Mutations of a nanobody against a Toprim domain-containing protein

A phenylalanine on a β-strand, lying beside a stretch of helical surface, marks the site considered here on a Toprim domain-containing protein from Nostocales. The binder is a 114-residue nanobody. All structures are computed, and the changes in binding are likewise a model's assessment of each variant rather than measurements.

Target sequence, possibly a single domain: MGYALGTKRTKGWFYFYLGGKPTDEIHSCVLCKSPIDALSCGALGIAANSGMPQTRMMFLAVDSPKSLPLDFLSKVRAITVACSHDDMGRSMAQAIKELLPHSNIVQPQALDWNAELLQYSRQEKVRLQEAEKKKNRGLER

Starting nanobody: QVQLVESGGGLVQAGGSLRLSCAASGSISRFYIMGWYRQAPGKQRELVAAILFGEITHYADSVKGRFTLSRDNAKNTVYLQMNSLKPEDTAVYYCNVIGYGNYWGQGTQVTVSS

In silico complex, binder last:
């Protein structure tokens, strides 16, 4: 599912959907500063659930709060502002919160959501390696 | 231990096409994001195209409509079809894969002559 609508030769939106059925009402939206962050948040959500989310989620990247589709977003039940862990990200998140007071701000532990995904993927690699060692040790008995 | 093997670069005339491929050597059972970055001389490395779980793609504005990113799920291989190449596409192209680690290829040179 897409990207394209809202992105364009004038600055715009990159977005996609995950979870639920394509015909389901959009339950939640995750707002990001960039397409790679939006993709990273999508990947983290799937990893955390060991699969697709149970509800229809939208992931939306915009280059500024002024580009937000506020009429649409005001109708979405749950909005997560997933901005980077620095002064610029906090400032952008606060500006979005003023425009969408029902939104919730979530920061990554790393600098941004792509870095958060990279950290998560390293941790998964370690866990897989440890699981293989235990499996091989068990087979030797 | 995963290595990315890039191929398909080279010298091509403007307007021509190239197909880059990036194959993972070793055991990787899960990929989150796969894609291509490029770095021209004197410039910062920039994202060209990325794909999430083989379905959701993003392209840089400068290549949209000319480049197509695809994935072979069975081979853990990502492809970048580059059409209508321009001299400004000249760069070293790097494959990046995120999944059970973060992996980069060594890069493959693409040179587009005018």
């Amino acid at each position: 599912m897409g990207y394209a609508l809202g992105t364009k030769r004038t600055k715009g939106w990159f977005y996609f959907y995950l979870g639920g059925k394509p015909t389901d009402e959009i339950h939640s939206c995750v707002l990001c500063k960039s397409p790679i962050d939006a993709l990273s948040c999508g990947a983290l959500g799937i990893a955390a659930n060991s699969g697709m989310p149970q509800t229809r989620m939208m992931f939306l990247a915009v280059d500024s709060p002024k580009s937000l589709p506020l009429d649409f977003l005001s109708k979405v039940r749950a909005i997560t502002v997933a901005c980077s862990h620095d002064d610029m990200g906090r400032s952008m998140a606060q500006a979005i919160k003023e425009l969408l007071p029902h939104s919730n701000i979530v920061q990554p532990q790393a600098l941004d959501w792509n870095a958060e995904l990279l950290q998560y993927s390293r941790q998964e690699k370690v866990r897989l390696q440890e699981a293989e060692k235990k499996k091989n040790r068990g087979l030797e008995r | 231990q995963v290595q990315l093997v890039e191929s398909g670069g080279g010298l091509v005339q403007a307007g021509g096409s190239l197909r880059l491929s990036c194959a993972a050597s070793g055991s990787i059972s899960r990929f989150y994001i796969m894609g291509w970055y490029r770095q021209a001389p004197g410039k910062q490395r920039e994202l060209v195209a990325a794909i999430l779980f083989g379905e959701i793609t993003h392209y840089a504005d400068s290549v949209k409509g000319r480049f197509t990113l695809s994935r072979d799920n069975a081979k853990n291989t990502v492809y970048l079809q580059m059409n209508s190449l321009k001299p400004e596409d000249t760069a070293v192209y790097y494959c990046n894969v995120i999944g059970y680690g973060n992996y980069w290829g060594q890069g493959t040179q693409v040179t587009v002559s005018s």

Numbering runs sequentially along each chain and follows no antibody scheme. In the starting model, the binder's CDR2 lies against the target's Phe14, Phe16 and the helix around Leu39. CDR3 follows the target helix bearing Leu117 and Ser121, and CDR1 touches both helices. Each trial mutates the baseline, meaning the best design so far, and is compared with it.

1. Following mutation of glycine 99 to leucine in CDR3, the complex is predicted to be less stable. Gly99 only grazes target Ser121, and the leucine variant cannot be placed on the target with confidence. A branched, nonpolar side chain may be a poor neighbour for this small polar residue. The baseline stands.

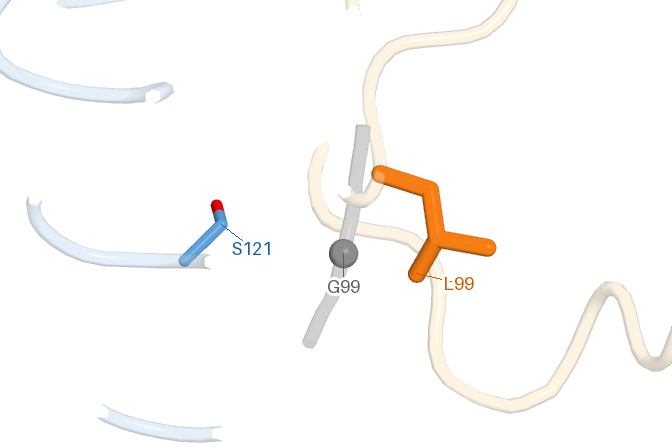
Glycine 99 to leucine near target Ser121, with the old side chain in gray, the new one in orange and target residues in blue. These views use one predicted model apiece and draw its polar contacts as dashes; only those that persist from model to model count as bonds in the text.

2. With tyrosine 32 to histidine and isoleucine 33 to methionine in CDR1, the binder is expected to bind worse. Tyr32 packs against target Ala43, Ala47 and Leu117 and hydrogen-bonds to Glu124, while Ile33 bridges target Leu39 and Leu117. The variant has no reliable placement. A smaller, more polar ring or a more flexible chain could loosen this nonpolar contact, but the two effects cannot be separated. Both mutations are dropped.

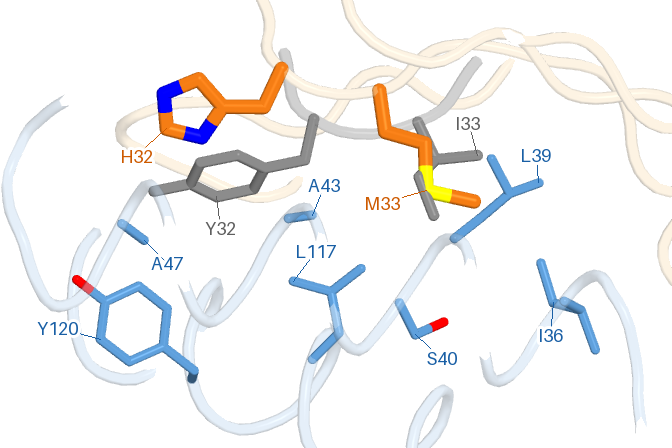
Tyrosine 32 to histidine and isoleucine 33 to methionine, with target Leu39, Ala43, Ala47 and Leu117.

3. The computed verdict on isoleucine 98 to tryptophan together with glycine 99 to tryptophan is reduced binding. In the baseline, Ile98 of CDR3 rests on target Leu117 and Leu118. Two adjacent indole rings may be too bulky for that helix face, although the variant's position is too uncertain to show a clash. Neither is kept.

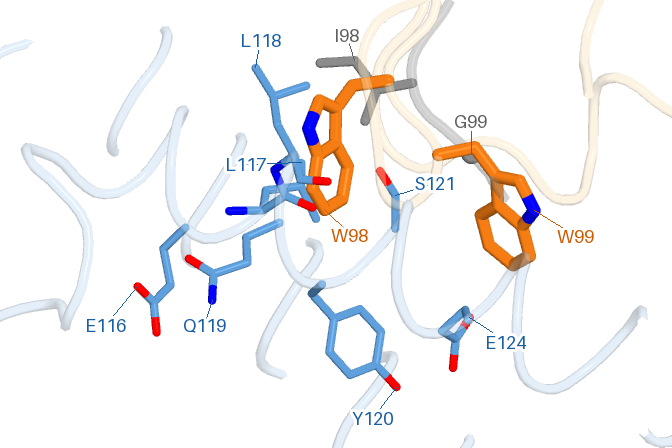
Isoleucine 98 and glycine 99 to tryptophan, overlaid on the baseline pose near target Leu117, Leu118 and Ser121.

4. For alanine 50 to proline in CDR2, predicted binding suffers. Ala50 makes only slight contact with target Leu39, and no dependable complex emerges with proline. Proline restricts the backbone and lacks an amide hydrogen, so it may distort the approach to the CDR2 loop. Alanine stays.

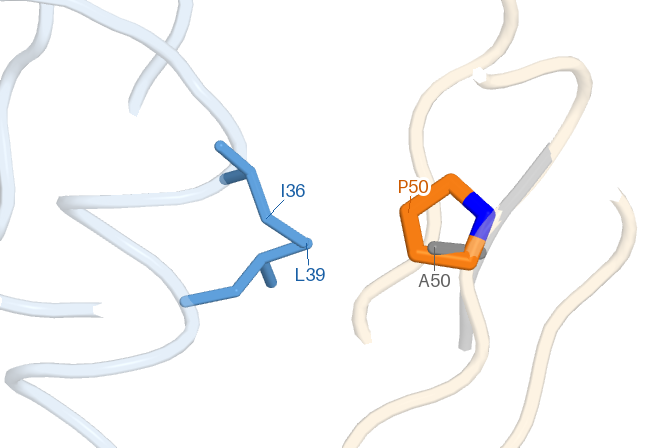
Alanine 50 to proline, overlaid on the baseline pose near target Ile36 and Leu39.

5. Arginine 30 to tyrosine with isoleucine 98 to leucine is predicted to render the binder less potent. Arg30 of CDR1 forms a salt bridge with target Glu124, which neutral tyrosine cannot reproduce. Leucine moves the branch point of the side chain facing target Leu117 and Leu118. Either could matter, and the variant's own contacts are unresolved. The baseline is unchanged.

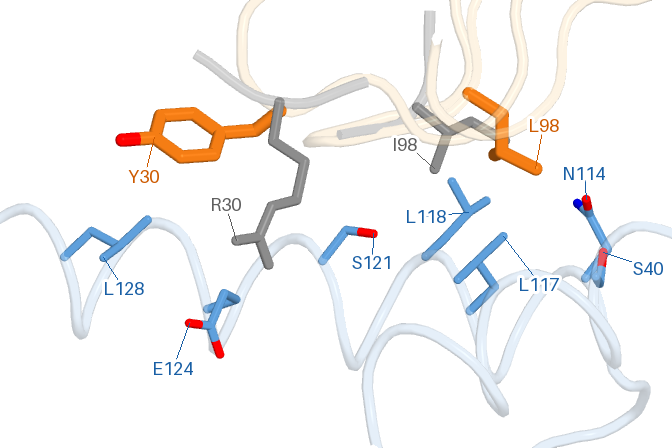
Arginine 30 to tyrosine and isoleucine 98 to leucine, with target Leu117, Leu118 and Glu124.

6. Following isoleucine 56 to tyrosine in CDR2, the modelled complex is less stable. Ile56 sits against target Phe16 and Leu39, whereas the tyrosine variant does not settle into a credible pose. This greasy patch may suit a compact aliphatic group better than a long ring with a polar tip. Isoleucine is retained.

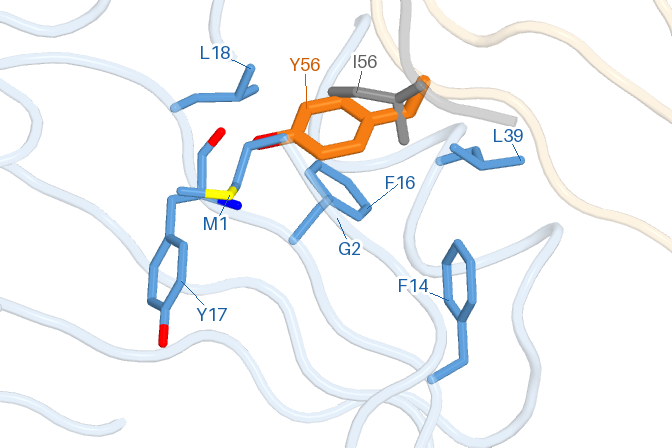
Isoleucine 56 to tyrosine, overlaid on the baseline pose near target Phe16, Leu18 and Leu39.

7. With isoleucine 98 to valine in place, the binder is expected to bind worse. Valine is one carbon shorter and may cover target Leu117 and Leu118 less fully, though its placement is uncertain. This single mutation suggests that position 98 is sensitive to shape, consistent with trials 3 and 5. It is not adopted.

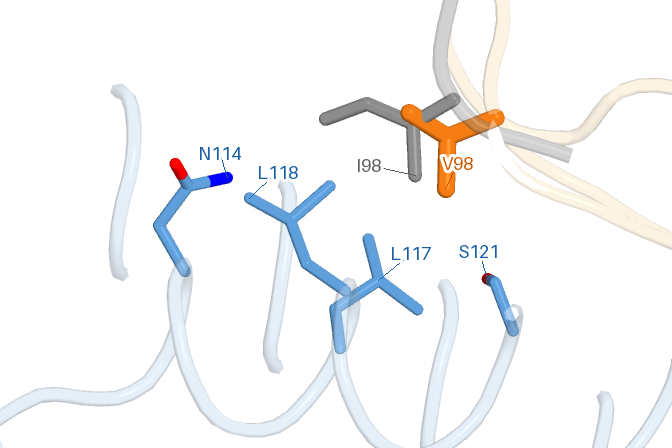
Isoleucine 98 to valine, with target Asn114, Leu117, Leu118 and Ser121.

8. The modelled verdict on arginine 30 to phenylalanine with threonine 57 to aspartate is reduced binding. The first removes the charge that pairs with target Glu124. The second adds a negative charge in CDR2, where Thr57 just brushes target Phe14. With no trustworthy structure and two mutations at once, the cause remains open. Both are discarded.

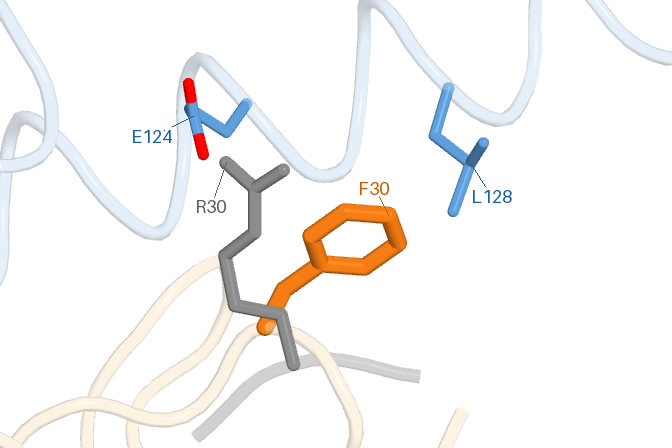
Arginine 30 to phenylalanine, overlaid on the baseline pose near target Glu124 and Leu128.

9. For threonine 57 to phenylalanine, computed binding suffers. An aromatic ring might in principle extend the marginal contact with target Phe14, but the model cannot position this variant reliably. The contacts offer no explanation, and threonine remains.

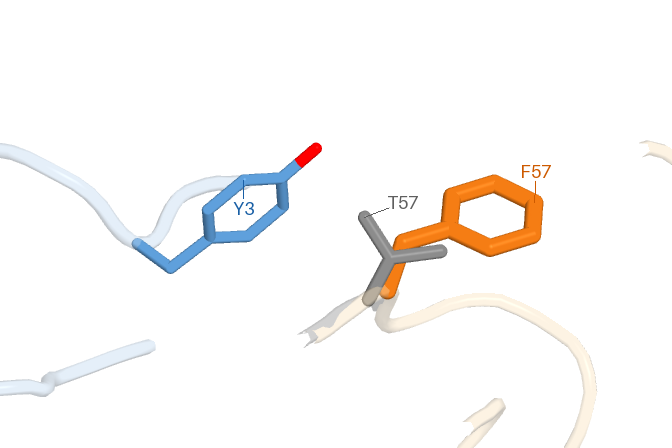
Threonine 57 to phenylalanine, overlaid on the baseline pose near target Tyr3.

10. Glycine 99 to lysine is predicted to render the binder more potent. Where glycine grazes target Ser121, Lys99 makes a backbone hydrogen bond to it. The binder's Tyr100 also shifts onto target Ser121 and away from Glu124 and Leu128. Lysine may reseat CDR3 in a way that nonpolar leucine and tryptophan do not, although a backbone bond does not explain that side-chain preference. This variant becomes the baseline.

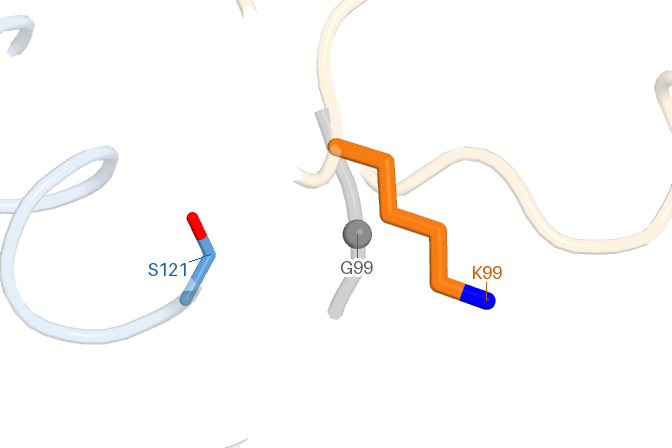
Glycine 99 to lysine, with target Ser121.

11. Following leucine 52 to glutamate and tyrosine 100 to glutamate, the complex is predicted to be far less stable. In the current baseline, Leu52 of CDR2 nestles among target Phe16, Leu18 and Ala43, and Tyr100 lies along target Ser121 and Lys125. The variant lacks a convincing pose. Burying a carboxylate among nonpolar groups and losing the aromatic ring could each be costly. Neither mutation is carried forward.

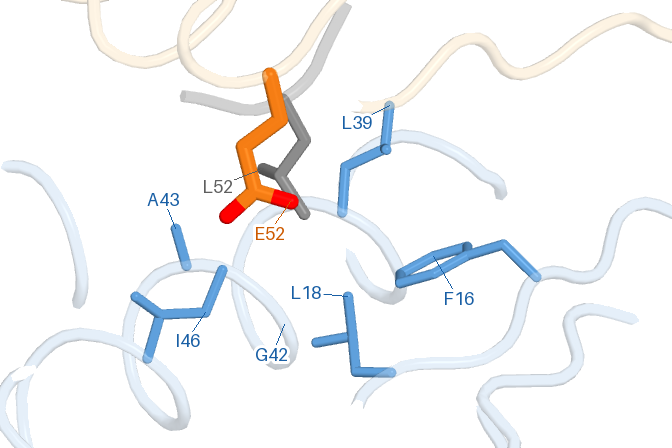
Leucine 52 to glutamate, overlaid on the baseline pose near target Phe16, Leu18, Leu39 and Ala43.

12. With tyrosine 32 to lysine in place, the binder is expected to bind far worse. Tyr32 now packs against target Leu117 and Ser121, while the lysine variant's contacts cannot be established. Taken with the histidine variant of trial 2, this suggests that the helix favors a broad, uncharged ring here. Tyrosine is kept.

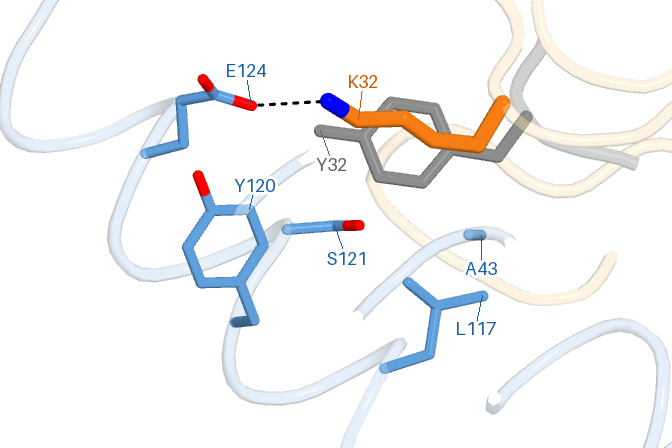
Tyrosine 32 to lysine, with target Leu117, Tyr120, Ser121 and Glu124.

13. The predicted verdict on tyrosine 100 to threonine is greatly reduced binding. Threonine retains a hydroxyl but is probably too short to cover target Ser121 and Lys125 as the ring does. No well-defined complex is obtained, and the baseline holds.

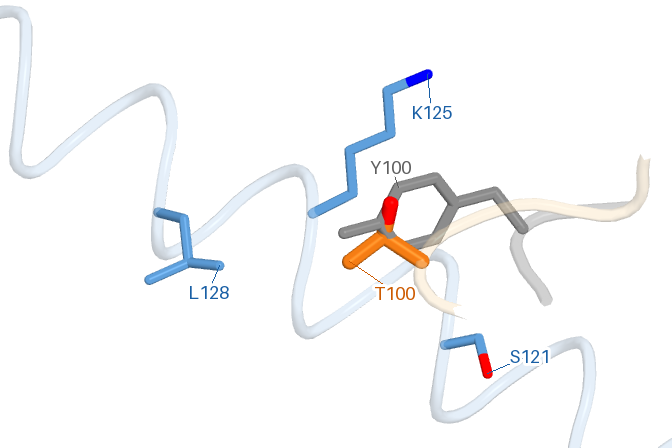
Tyrosine 100 to threonine, with target Ser121, Lys125 and Leu128.

14. For tyrosine 100 to threonine combined with asparagine 102 to serine, modelled binding suffers severely. Asn102 of CDR3 hydrogen-bonds to target Asn114 and contacts Leu118, whereas the variant's arrangement is unclear. Since Thr100 alone causes a large predicted loss, this trial says little about Ser102. The pair is set aside.

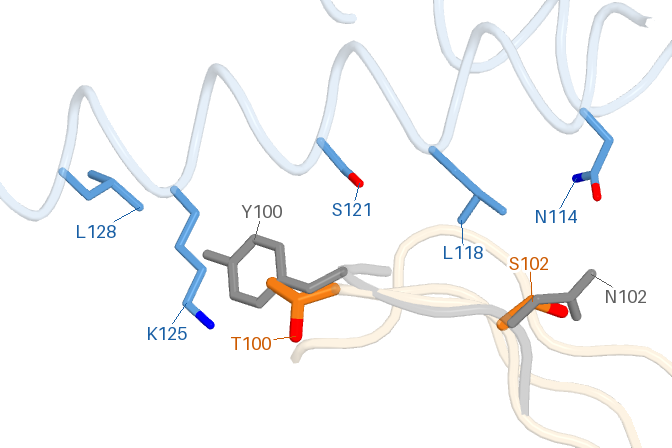
Tyrosine 100 to threonine and asparagine 102 to serine, overlaid on the baseline pose near target Asn114, Leu118, Ser121 and Lys125.

15. Histidine 58 to alanine in CDR2 is predicted to render the binder far more potent. Both residues pack against target Phe14 and Phe16, and the backbone hydrogen bond from the binder's Lys99 to target Ser121 disappears, so the contacts alone do not account for the gain. A methyl group may fit against the two rings more easily than a larger, polar imidazole. Ala58 joins Lys99 in the baseline.

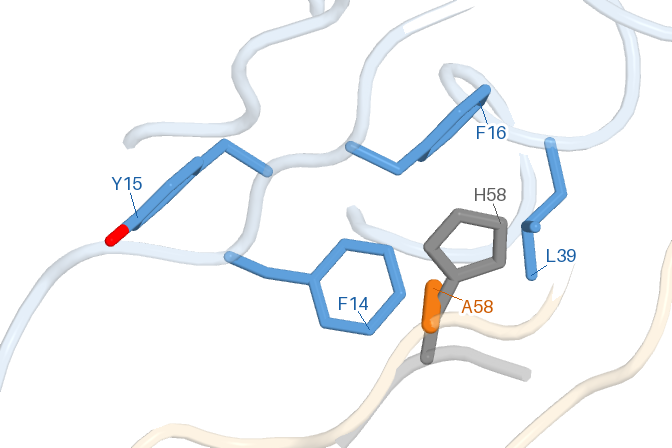
Histidine 58 to alanine, with target Phe14, Tyr15, Phe16 and Leu39.

16. Following tyrosine 100 to lysine, the computed complex is far less stable. In this baseline, Tyr100 makes a backbone hydrogen bond to target Ser121 and packs against both Ser121 and Lys125. Lys100 keeps only the Lys125 contact, and the binder's framework Lys64 loses its hydrogen bond to target Tyr15. Like charges may repel, but the glutamate and threonine variants also fare poorly, making loss of the ring the likelier common cause. Tyr100 stays.

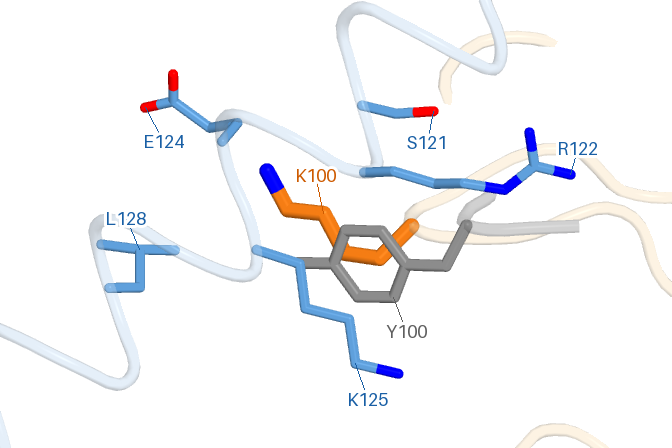
Tyrosine 100 to lysine, with target Ser121, Glu124 and Lys125.

17. With phenylalanine 53 to isoleucine and asparagine 102 to serine in place, the binder is expected to bind better. Ile53 of CDR2 keeps phenylalanine's contacts with target Ala43 and Ile46. Asn102 by now only skims target Asn114 and Leu118, and Ser102 skims Leu118 alone. The binder's Tyr32 gains contact with target Ala47. Smaller side chains may let the loops settle more snugly, but neither mutation can be credited separately. Both are carried forward.

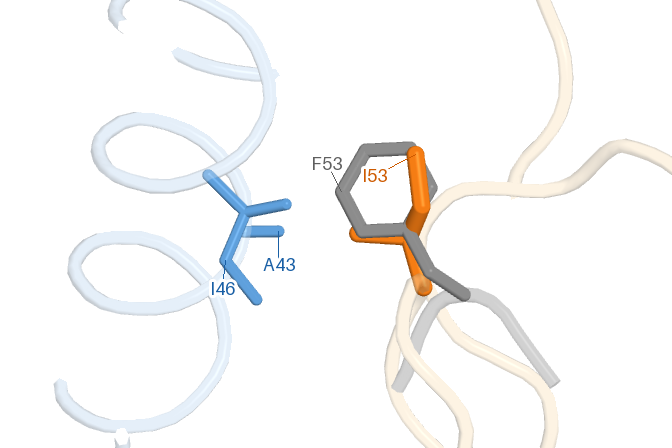
Phenylalanine 53 to isoleucine, with target Ala43 and Ile46.

The best design overall is that of trial 17, which differs from the start at Ile53, Ala58, Lys99 and Ser102. It is predicted to bind far better than the starting nanobody, and its interface is modelled with confidence.

Final nanobody: QVQLVESGGGLVQAGGSLRLSCAASGSISRFYIMGWYRQAPGKQRELVAAILIGEITAYADSVKGRFTLSRDNAKNTVYLQMNSLKPEDTAVYYCNVIKYGSYWGQGTQVTVSS

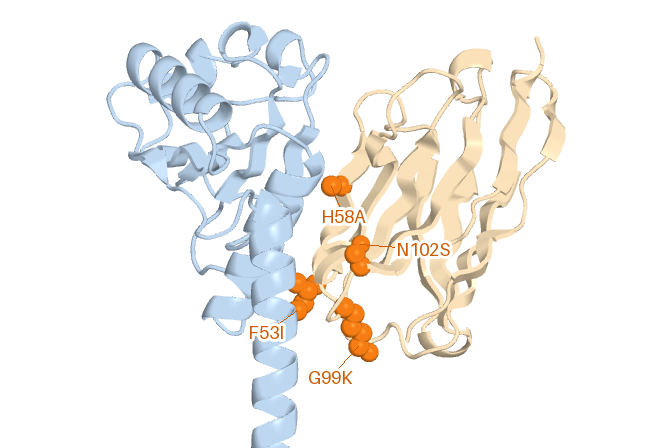
The final complex, with the target in pale blue, the binder in pale orange and side chains that differ from the start as orange spheres.

Against this target, the predictions favor compact nonpolar side chains over the strand and adjoining helix. The binder's Leu52 and Ile56 meet target Phe16, Ile53 covers target Ala43 and Ile46, and Ala58 fits against target Phe14 and Phe16. The binder's Ile33, Leu47 and Ala50 gather around target Leu39, and Lys64 adds a hydrogen bond to target Tyr15.

Along the other helix, the predictions favor tyrosines at binder position 32, against target Leu117, Tyr120 and Ser121, and at position 100, against target Ser121 and Lys125. They also prefer isoleucine at 98 and lysine at 99, although neither is a prominent contact in the final model. They disfavor short or charged replacements for the tyrosines, proline at 50, aromatic bulk at 56 or 57, valine at 98 and leucine at 99. Charge at 52 and loss of Arg30 are also suspect, but appear only alongside other mutations.